# Binder mutations at the edge of a DUF669 domain

The target is a DUF669 domain-containing protein from Hymenobacter. Its binding site comprises an exposed β-strand, the adjoining sheet and loops, and a stretch near the C-terminus. The binder is a 71-residue miniprotein. All structures and binding outcomes here come from prediction, and none has been measured.

Target sequence: MMHAQVQSIRLTDFNYNPDYVPTEEVPITYQLQALNRVPEDGETLEITVGIRYLEPDSANFLLSATCRTVYKMMGMTRLKHPETGRPVVDVAEVLLQQLSVEAVAHARALVAAHTAGTWFEQYHVSLGGALESLIKVPPLEAEAPNKHPETE

Starting binder sequence: MEILKVEENEKYYIFDLIFGKFYVRIIFNKKREPLSLSARPLYPSDNPDDIVTWKEFDEIVKEIKKRYFGE

Modelled complex:
Amino acid sequence: MMHAQVQSIRLTDFNYNPDYVPTEEVPITYQLQALNRVPEDGETLEITVGIRYLEPDSANFLLSATCRTVYKMMGMTRLKHPETGRPVVDVAEVLLQQLSVEAVAHARALVAAHTAGTWFEQYHVSLGGALESLIKVPPLEAEAPNKHPETE
Amino acid sequence: MEILKVEENEKYYIFDLIFGKFYVRIIFNKKREPLSLSARPLYPSDNPDDIVTWKEFDEIVKEIKKRYFGE
């Protein structure tokens, strides 16, 4: 019986070249991030969506956007990890997926609004693809090794 | 960076991993190009900067290409 209500939607970062005009045939790709964060009070869920557009085989991105959606969560359970005692918040996986896709929809709508009248107006992140790409992150409540990486 | 699980299907390579203080899932297409990353902190956090940045996204991609794809 967990559910969520949008408290805010904010484009927190946005950068692109509005004068970009592709050559005859440019198959642009996009990359997507979805980052969730539950503050220690356990009352909210923040989903930060990042979108980048890139030309193939290029280190240069054409557009970069970051959109934060904040949800007020109802019915969330605060738990303590049995071994570490740290707070753990249990968000139903299906709900987290739904909210992540909604956050992507918020992000793509803001990108569309800010790119109106440019070549990018015709380009949209797919929500079906977003659902498929934003596969489940393991629950907070159990199994993370408490281990610091030594090198990357 | 600790890779916990790797899955492969007809469309994707899928990595579940720990990067610093984050659980991370990152997906590549069959051309080994990154498509998406999902992440969360291991523990609740009041710090809005506890996110995976695009720089860290690229670092994770570089490490996967090196360690798994042999590049």

The binder's fourth strand pairs with target Leu32, Ala34 and Asn36, then leads through a loop into a helix. Each mutant is built on and compared with the working design, the best so far, which is initially the starting binder.

## The helix and third strand

The Trp54 to His form of the binder is predicted to grip the target far less tightly. Trp54, in the helix, lies against target Gln31, Leu32, Gln33, Gly50, Ile51 and Arg52, whereas the mutant cannot be placed reliably on the target. The smaller, more polar ring probably cannot cover this broad patch.

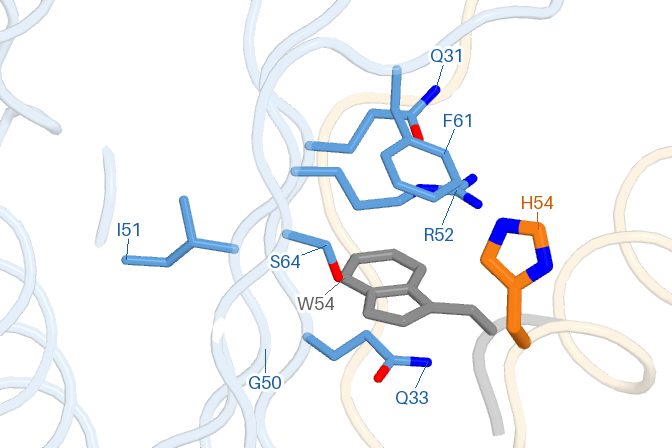
Trp54 to His, overlaid on the earlier design's pose near target Gln31, Gln33 and Arg52, with the old side chain gray, the new one orange and target residues blue. In every panel, a dashed line is a polar contact in that particular model; the discussion ignores those that don't recur across predictions.

Versus the working design, Ile27 to Val binds about equally well in the prediction. The shorter third-strand side chain still meets target Ser133 and adds Leu134. Binder Lys11 and Tyr12 lose polar bonds to target Glu132 at no evident net cost.

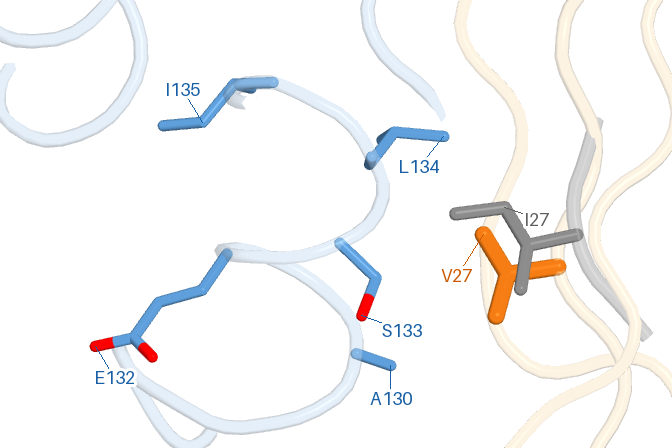
Ile27 to Val beside target Ser133 and Leu134.

## The loop and N-terminus

Ser45 to Tyr appears detrimental to predicted binding. The backbone of this loop serine hydrogen-bonds to target Arg37 and Val38. Tyrosine instead rests against target His81 and Pro82, and its binder neighbours lose contact with target Glu40, suggesting that the bulky ring dislodges the loop.

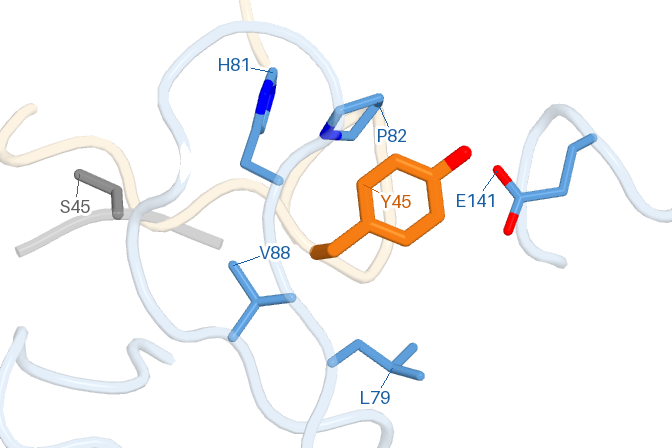
Ser45 to Tyr near target His81 and Pro82, with the old binder overlaid on the new pose.

Met1 to Tyr is expected to leave binding much as it is. The N-terminal methionine only grazes target Glu152, and tyrosine finds no lasting partner.

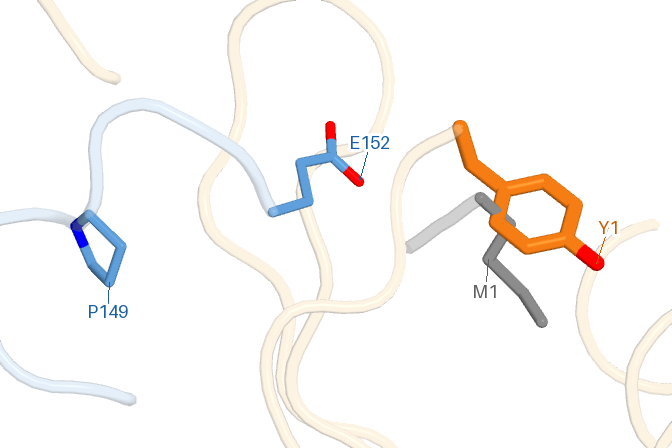
Met1 to Tyr near target Pro149 and Glu152.

The Asp46 to Glu mutant, modelled with the target, is seemingly no different as a binder. The longer loop side chain gains a salt bridge to target Arg86 but loses a hydrogen bond to the backbone of target Glu40, whose like charge stays close. Gain and loss may cancel.

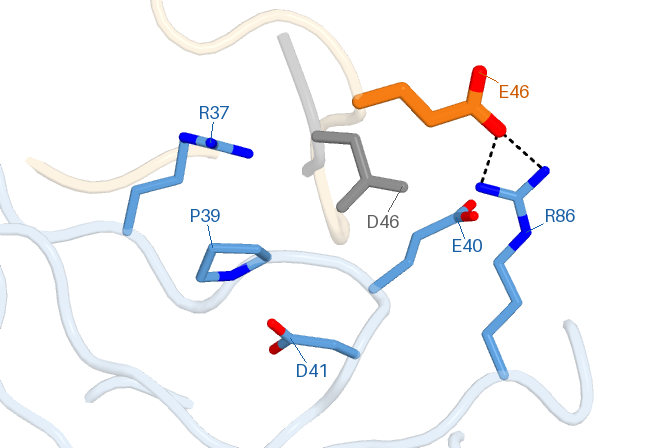
Asp46 to Glu with target Glu40 and Arg86.

## The pairing strand and adjoining loop

Ser36 to Ile can be thought of as an upgrade to predicted binding. Serine, on the fourth strand, touches target Leu32 and Ser133 and hydrogen-bonds to the latter's backbone. Isoleucine gives up that bond and nestles among target Leu32, Leu131 and Leu134, while binder Ile27 also reaches Leu134. Burying a nonpolar side chain among leucines plausibly outweighs the lost polar bonds, including those to target Glu132. This mutant becomes the working design.

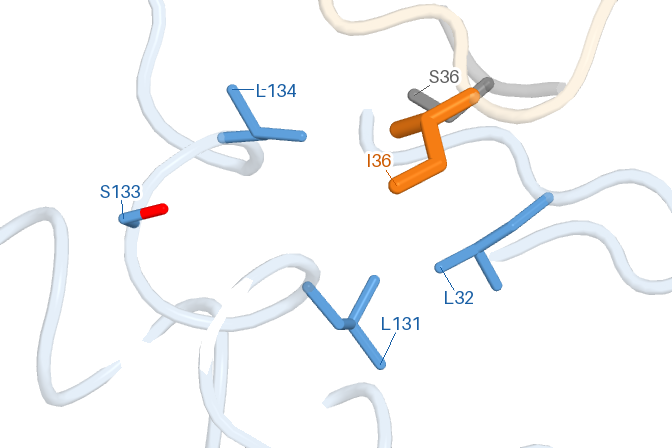
Ser36 to Ile among target Leu32, Leu131, Ser133 and Leu134.

The Pro44 to Ile form is predicted to hold the target less tightly. Isoleucine keeps the loop proline's contacts with target Glu40 and Pro87, extends to Val38, Pro39, Val88 and Val89, and adds a backbone hydrogen bond to Pro87. However, binder Arg40 stops resting on target Asn36 and Val137. Proline's rigidity may matter more than the extra contact.

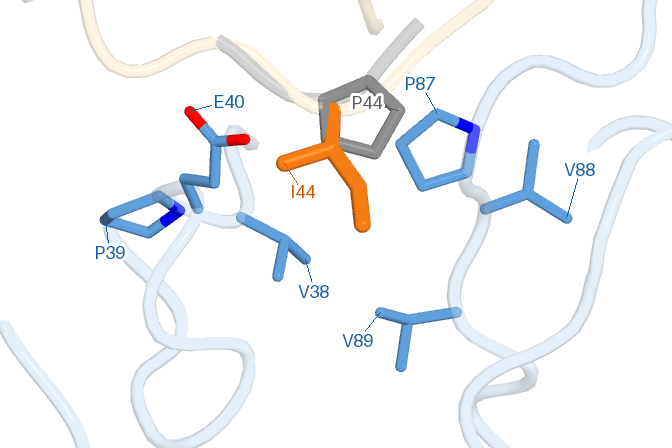
Pro44 to Ile near target Glu40, Pro87 and Val88.

Relative to the working design, Ser45 to Lys is computed to bind far worse. Serine's backbone bonds to target Arg37 and Val38 disappear, and lysine makes no stable contact. As with tyrosine, a larger side chain seems not to fit this loop position, and repulsion from Arg37 may add to the cost.

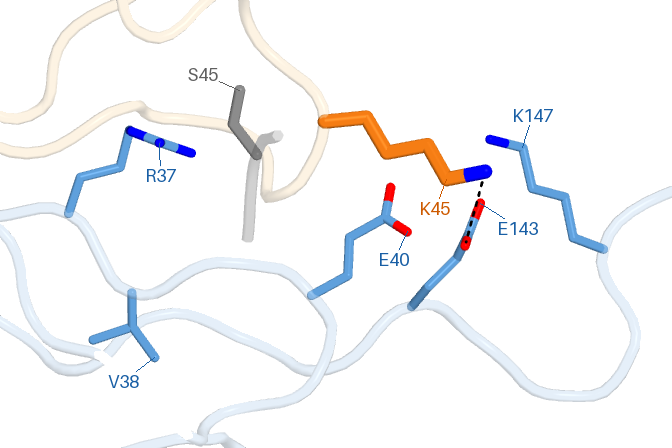
Ser45 to Lys near target Arg37, Val38 and Glu40.

## The binder's sheet and the approach to its helix

Arg25 to Gln appears inconsequential for predicted binding. This third-strand position trades contact with target Pro138 for contact with Lys136, so its positive charge seems dispensable.

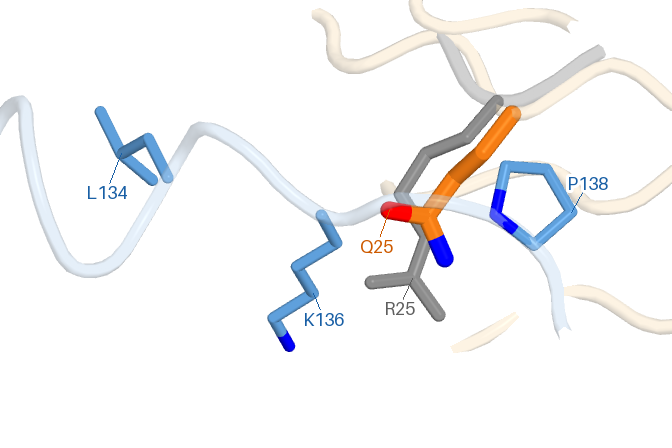
Arg25 to Gln beside target Lys136 and Pro138.

Tyr23 to Phe is expected to leave binding essentially unchanged. The ring, also on the third strand, stays against target Val137 and exchanges Pro138 for Leu140. These nonpolar neighbours apparently have little need of the hydroxyl.

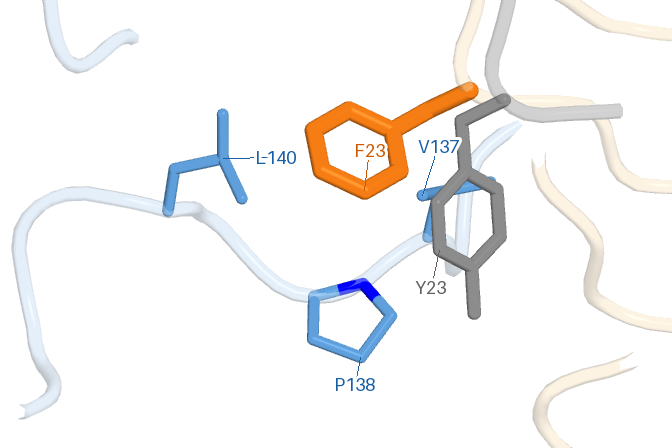
Tyr23 to Phe with target Val137, Pro138 and Leu140.

Modelled in complex, the Val52 to Arg mutant is seemingly a weaker binder. Valine, in the loop before the helix, touches target Leu35 and hydrogen-bonds through its backbone to target Gln33. Arginine retains neither contact, perhaps because a long, charged side chain is a poor partner for leucine.

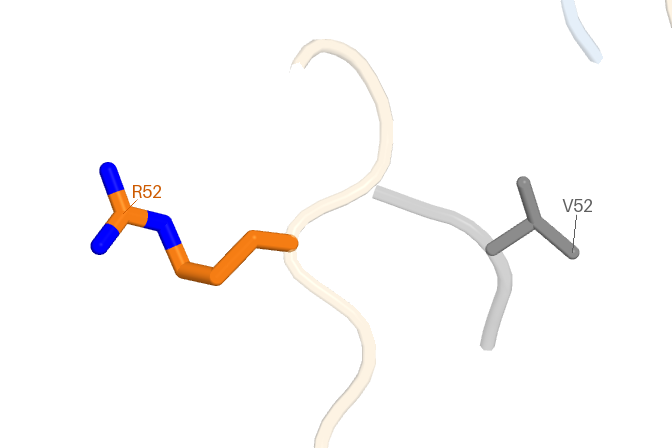
Val52 to Arg, with the old binder overlaid on the new pose and no target residue close enough to draw.

Pro41 to Gly can be regarded as neutral for predicted binding. Proline, at the end of the pairing strand, leans on target Arg37, while glycine only brushes target Asn36 and Leu140. A new backbone hydrogen bond from binder Ala39 to Asn36 may compensate.

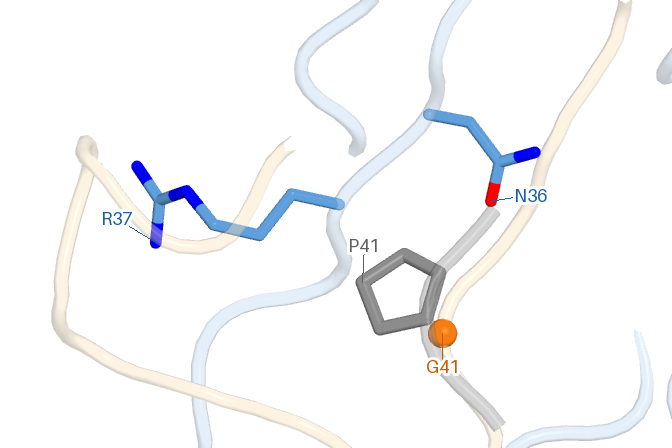
Pro41 to Gly beside target Asn36 and Arg37.

## The helix and outlying positions

The Trp54 to Asp form is predicted to grip the target less tightly. Aspartate hydrogen-bonds to target Gln33, forms a salt bridge with target Arg52 and touches target Phe61, but the indole's broad packing is gone. Binder Asp58 also loses its own bridge to Arg52, and binder Val52 its bond to Gln33. Together with the histidine mutant, this suggests that polar groups cannot replace a large aromatic surface here.

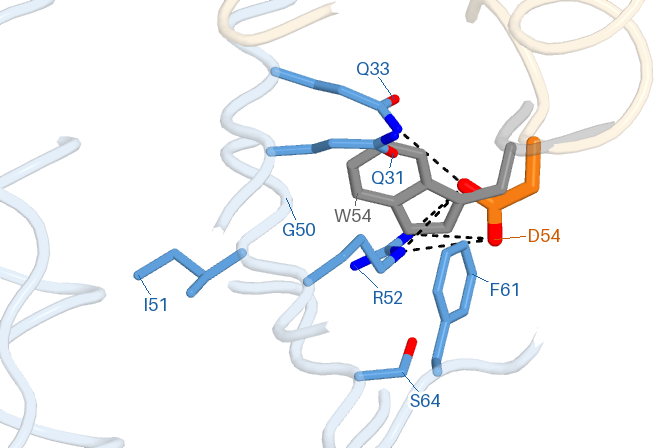
Trp54 to Asp near target Gln33, Arg52 and Phe61.

Against the working design, Phe19 to Ser binds about as well in the model. Neither residue at this second-strand position keeps contact with the target.

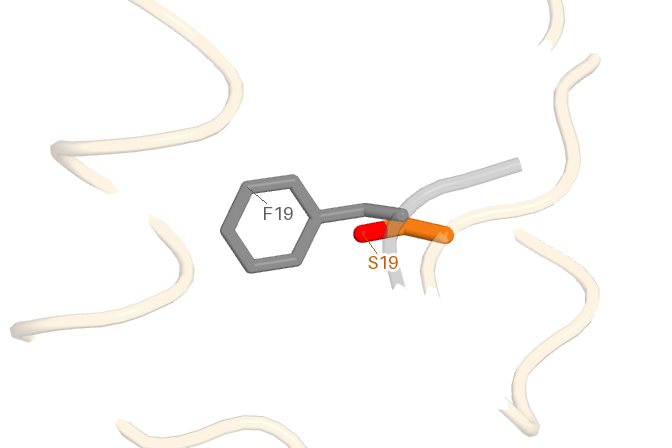
Phe19 to Ser, with no target residue close enough to draw.

Asp46 to Glu, now in the Ile36 background, appears detrimental to predicted binding. Glutamate loses the hydrogen bond and packing with target Glu40 but remains near its negative charge. This time no salt bridge to target Arg86 forms, which may explain why the same mutation was tolerated earlier.

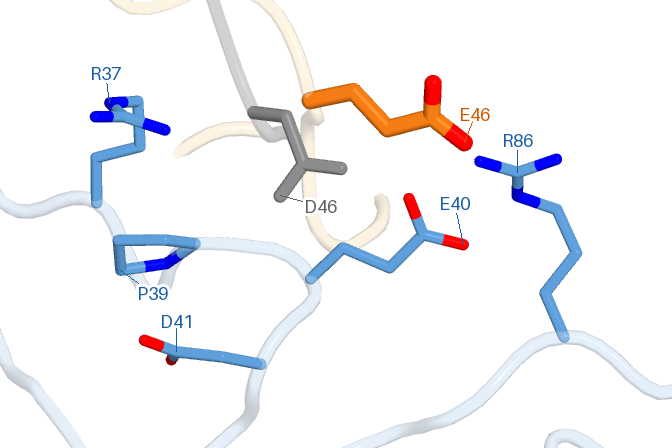
Asp46 to Glu in the Ile36 background, near target Glu40 and Arg86.

Ser45 to Arg is expected to weaken binding greatly. Arginine loses the bonds to target Arg37 and Val38 and lies against the like charge of target Arg86. Tyrosine, lysine and arginine all forfeit the same backbone bonds, which points to size as the shared problem, probably aggravated by positive charge.

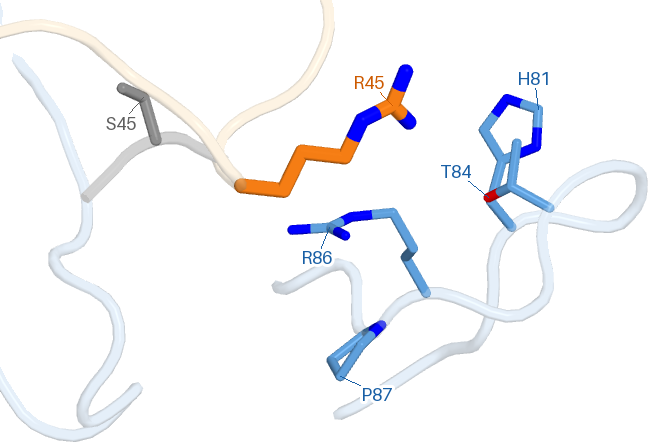
Ser45 to Arg near target Arg86 and Pro87, with the old binder overlaid on the new pose.

The Lys62 to Asp mutant, modelled with the target, seems no different as a binder. This helix position has no persistent target contact with either charge.

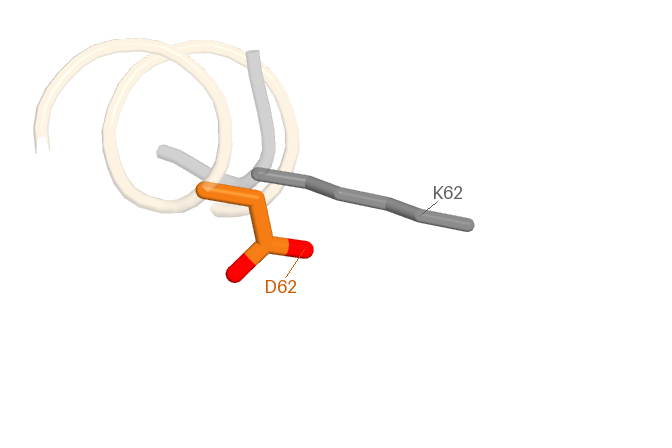
Lys62 to Asp, with no target residue near enough to be shown.

## Along the pairing strand

Leu37 to Val can be thought of as a downgrade to predicted binding. Valine preserves the strand's backbone hydrogen bonds to target Leu32 and Ala34 and adds contact with Gln33. The contacts do not explain the loss.

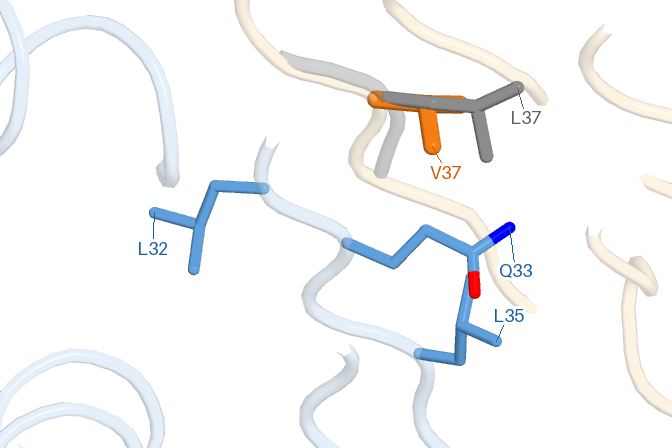
Leu37 to Val beside target Leu32, Gln33 and Leu35.

The Leu42 to Gln form is predicted to grip the target more tightly. Leucine, just past the pairing strand, rests on target Leu140, whereas glutamine forms a backbone-to-backbone hydrogen bond with target Glu141. Binder Tyr23 also gains packing and a hydrogen bond with Glu141. The benefit may come from a better-seated target tail rather than from the amide itself. This mutation is carried forward.

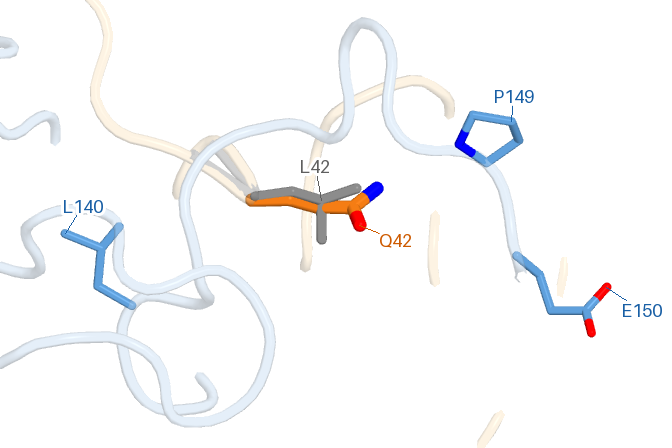
Leu42 to Gln near target Leu140, Pro149 and Glu150.

## The complete interface

The best design combines Ser36 to Ile with Leu42 to Gln. It is predicted to bind better than the starting binder, and its interface is modelled with confidence.

Final binder sequence: MEILKVEENEKYYIFDLIFGKFYVRIIFNKKREPLILSARPQYPSDNPDDIVTWKEFDEIVKEIKKRYFGE

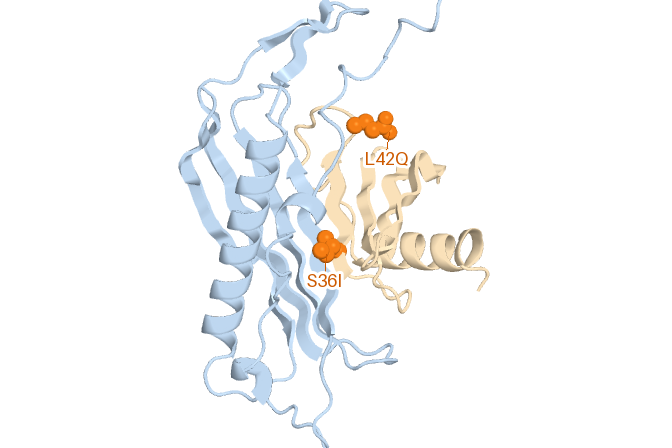
The final complex, with the target pale blue, the binder pale orange and the side chains that differ from the start as orange spheres.

The predictions favor a binder strand paired with target Leu32, Ala34 and Asn36, supported by packing on either side. Binder position 54 calls for the broad ring of tryptophan over the target sheet around Gln31, Gln33 and Arg52. Position 36 favors nonpolar isoleucine against target Leu32 and Leu134, and position 37 does better with leucine than valine.

In the binder loop, the predictions favor small serine at 45, with its backbone bonded to target Arg37 and Val38, along with proline at 44, aspartate at 46 and valine at 52. Glutamine at 42 is preferred to leucine and comes with bonds to target Glu141. Binder positions 1, 19, 23, 25, 27, 41 and 62 tolerate the substitutions tried. The changes to avoid are smaller polar residues at 54, bulky or positive ones at 45, arginine at 52, and added contacts that come at the expense of those already seating the loop.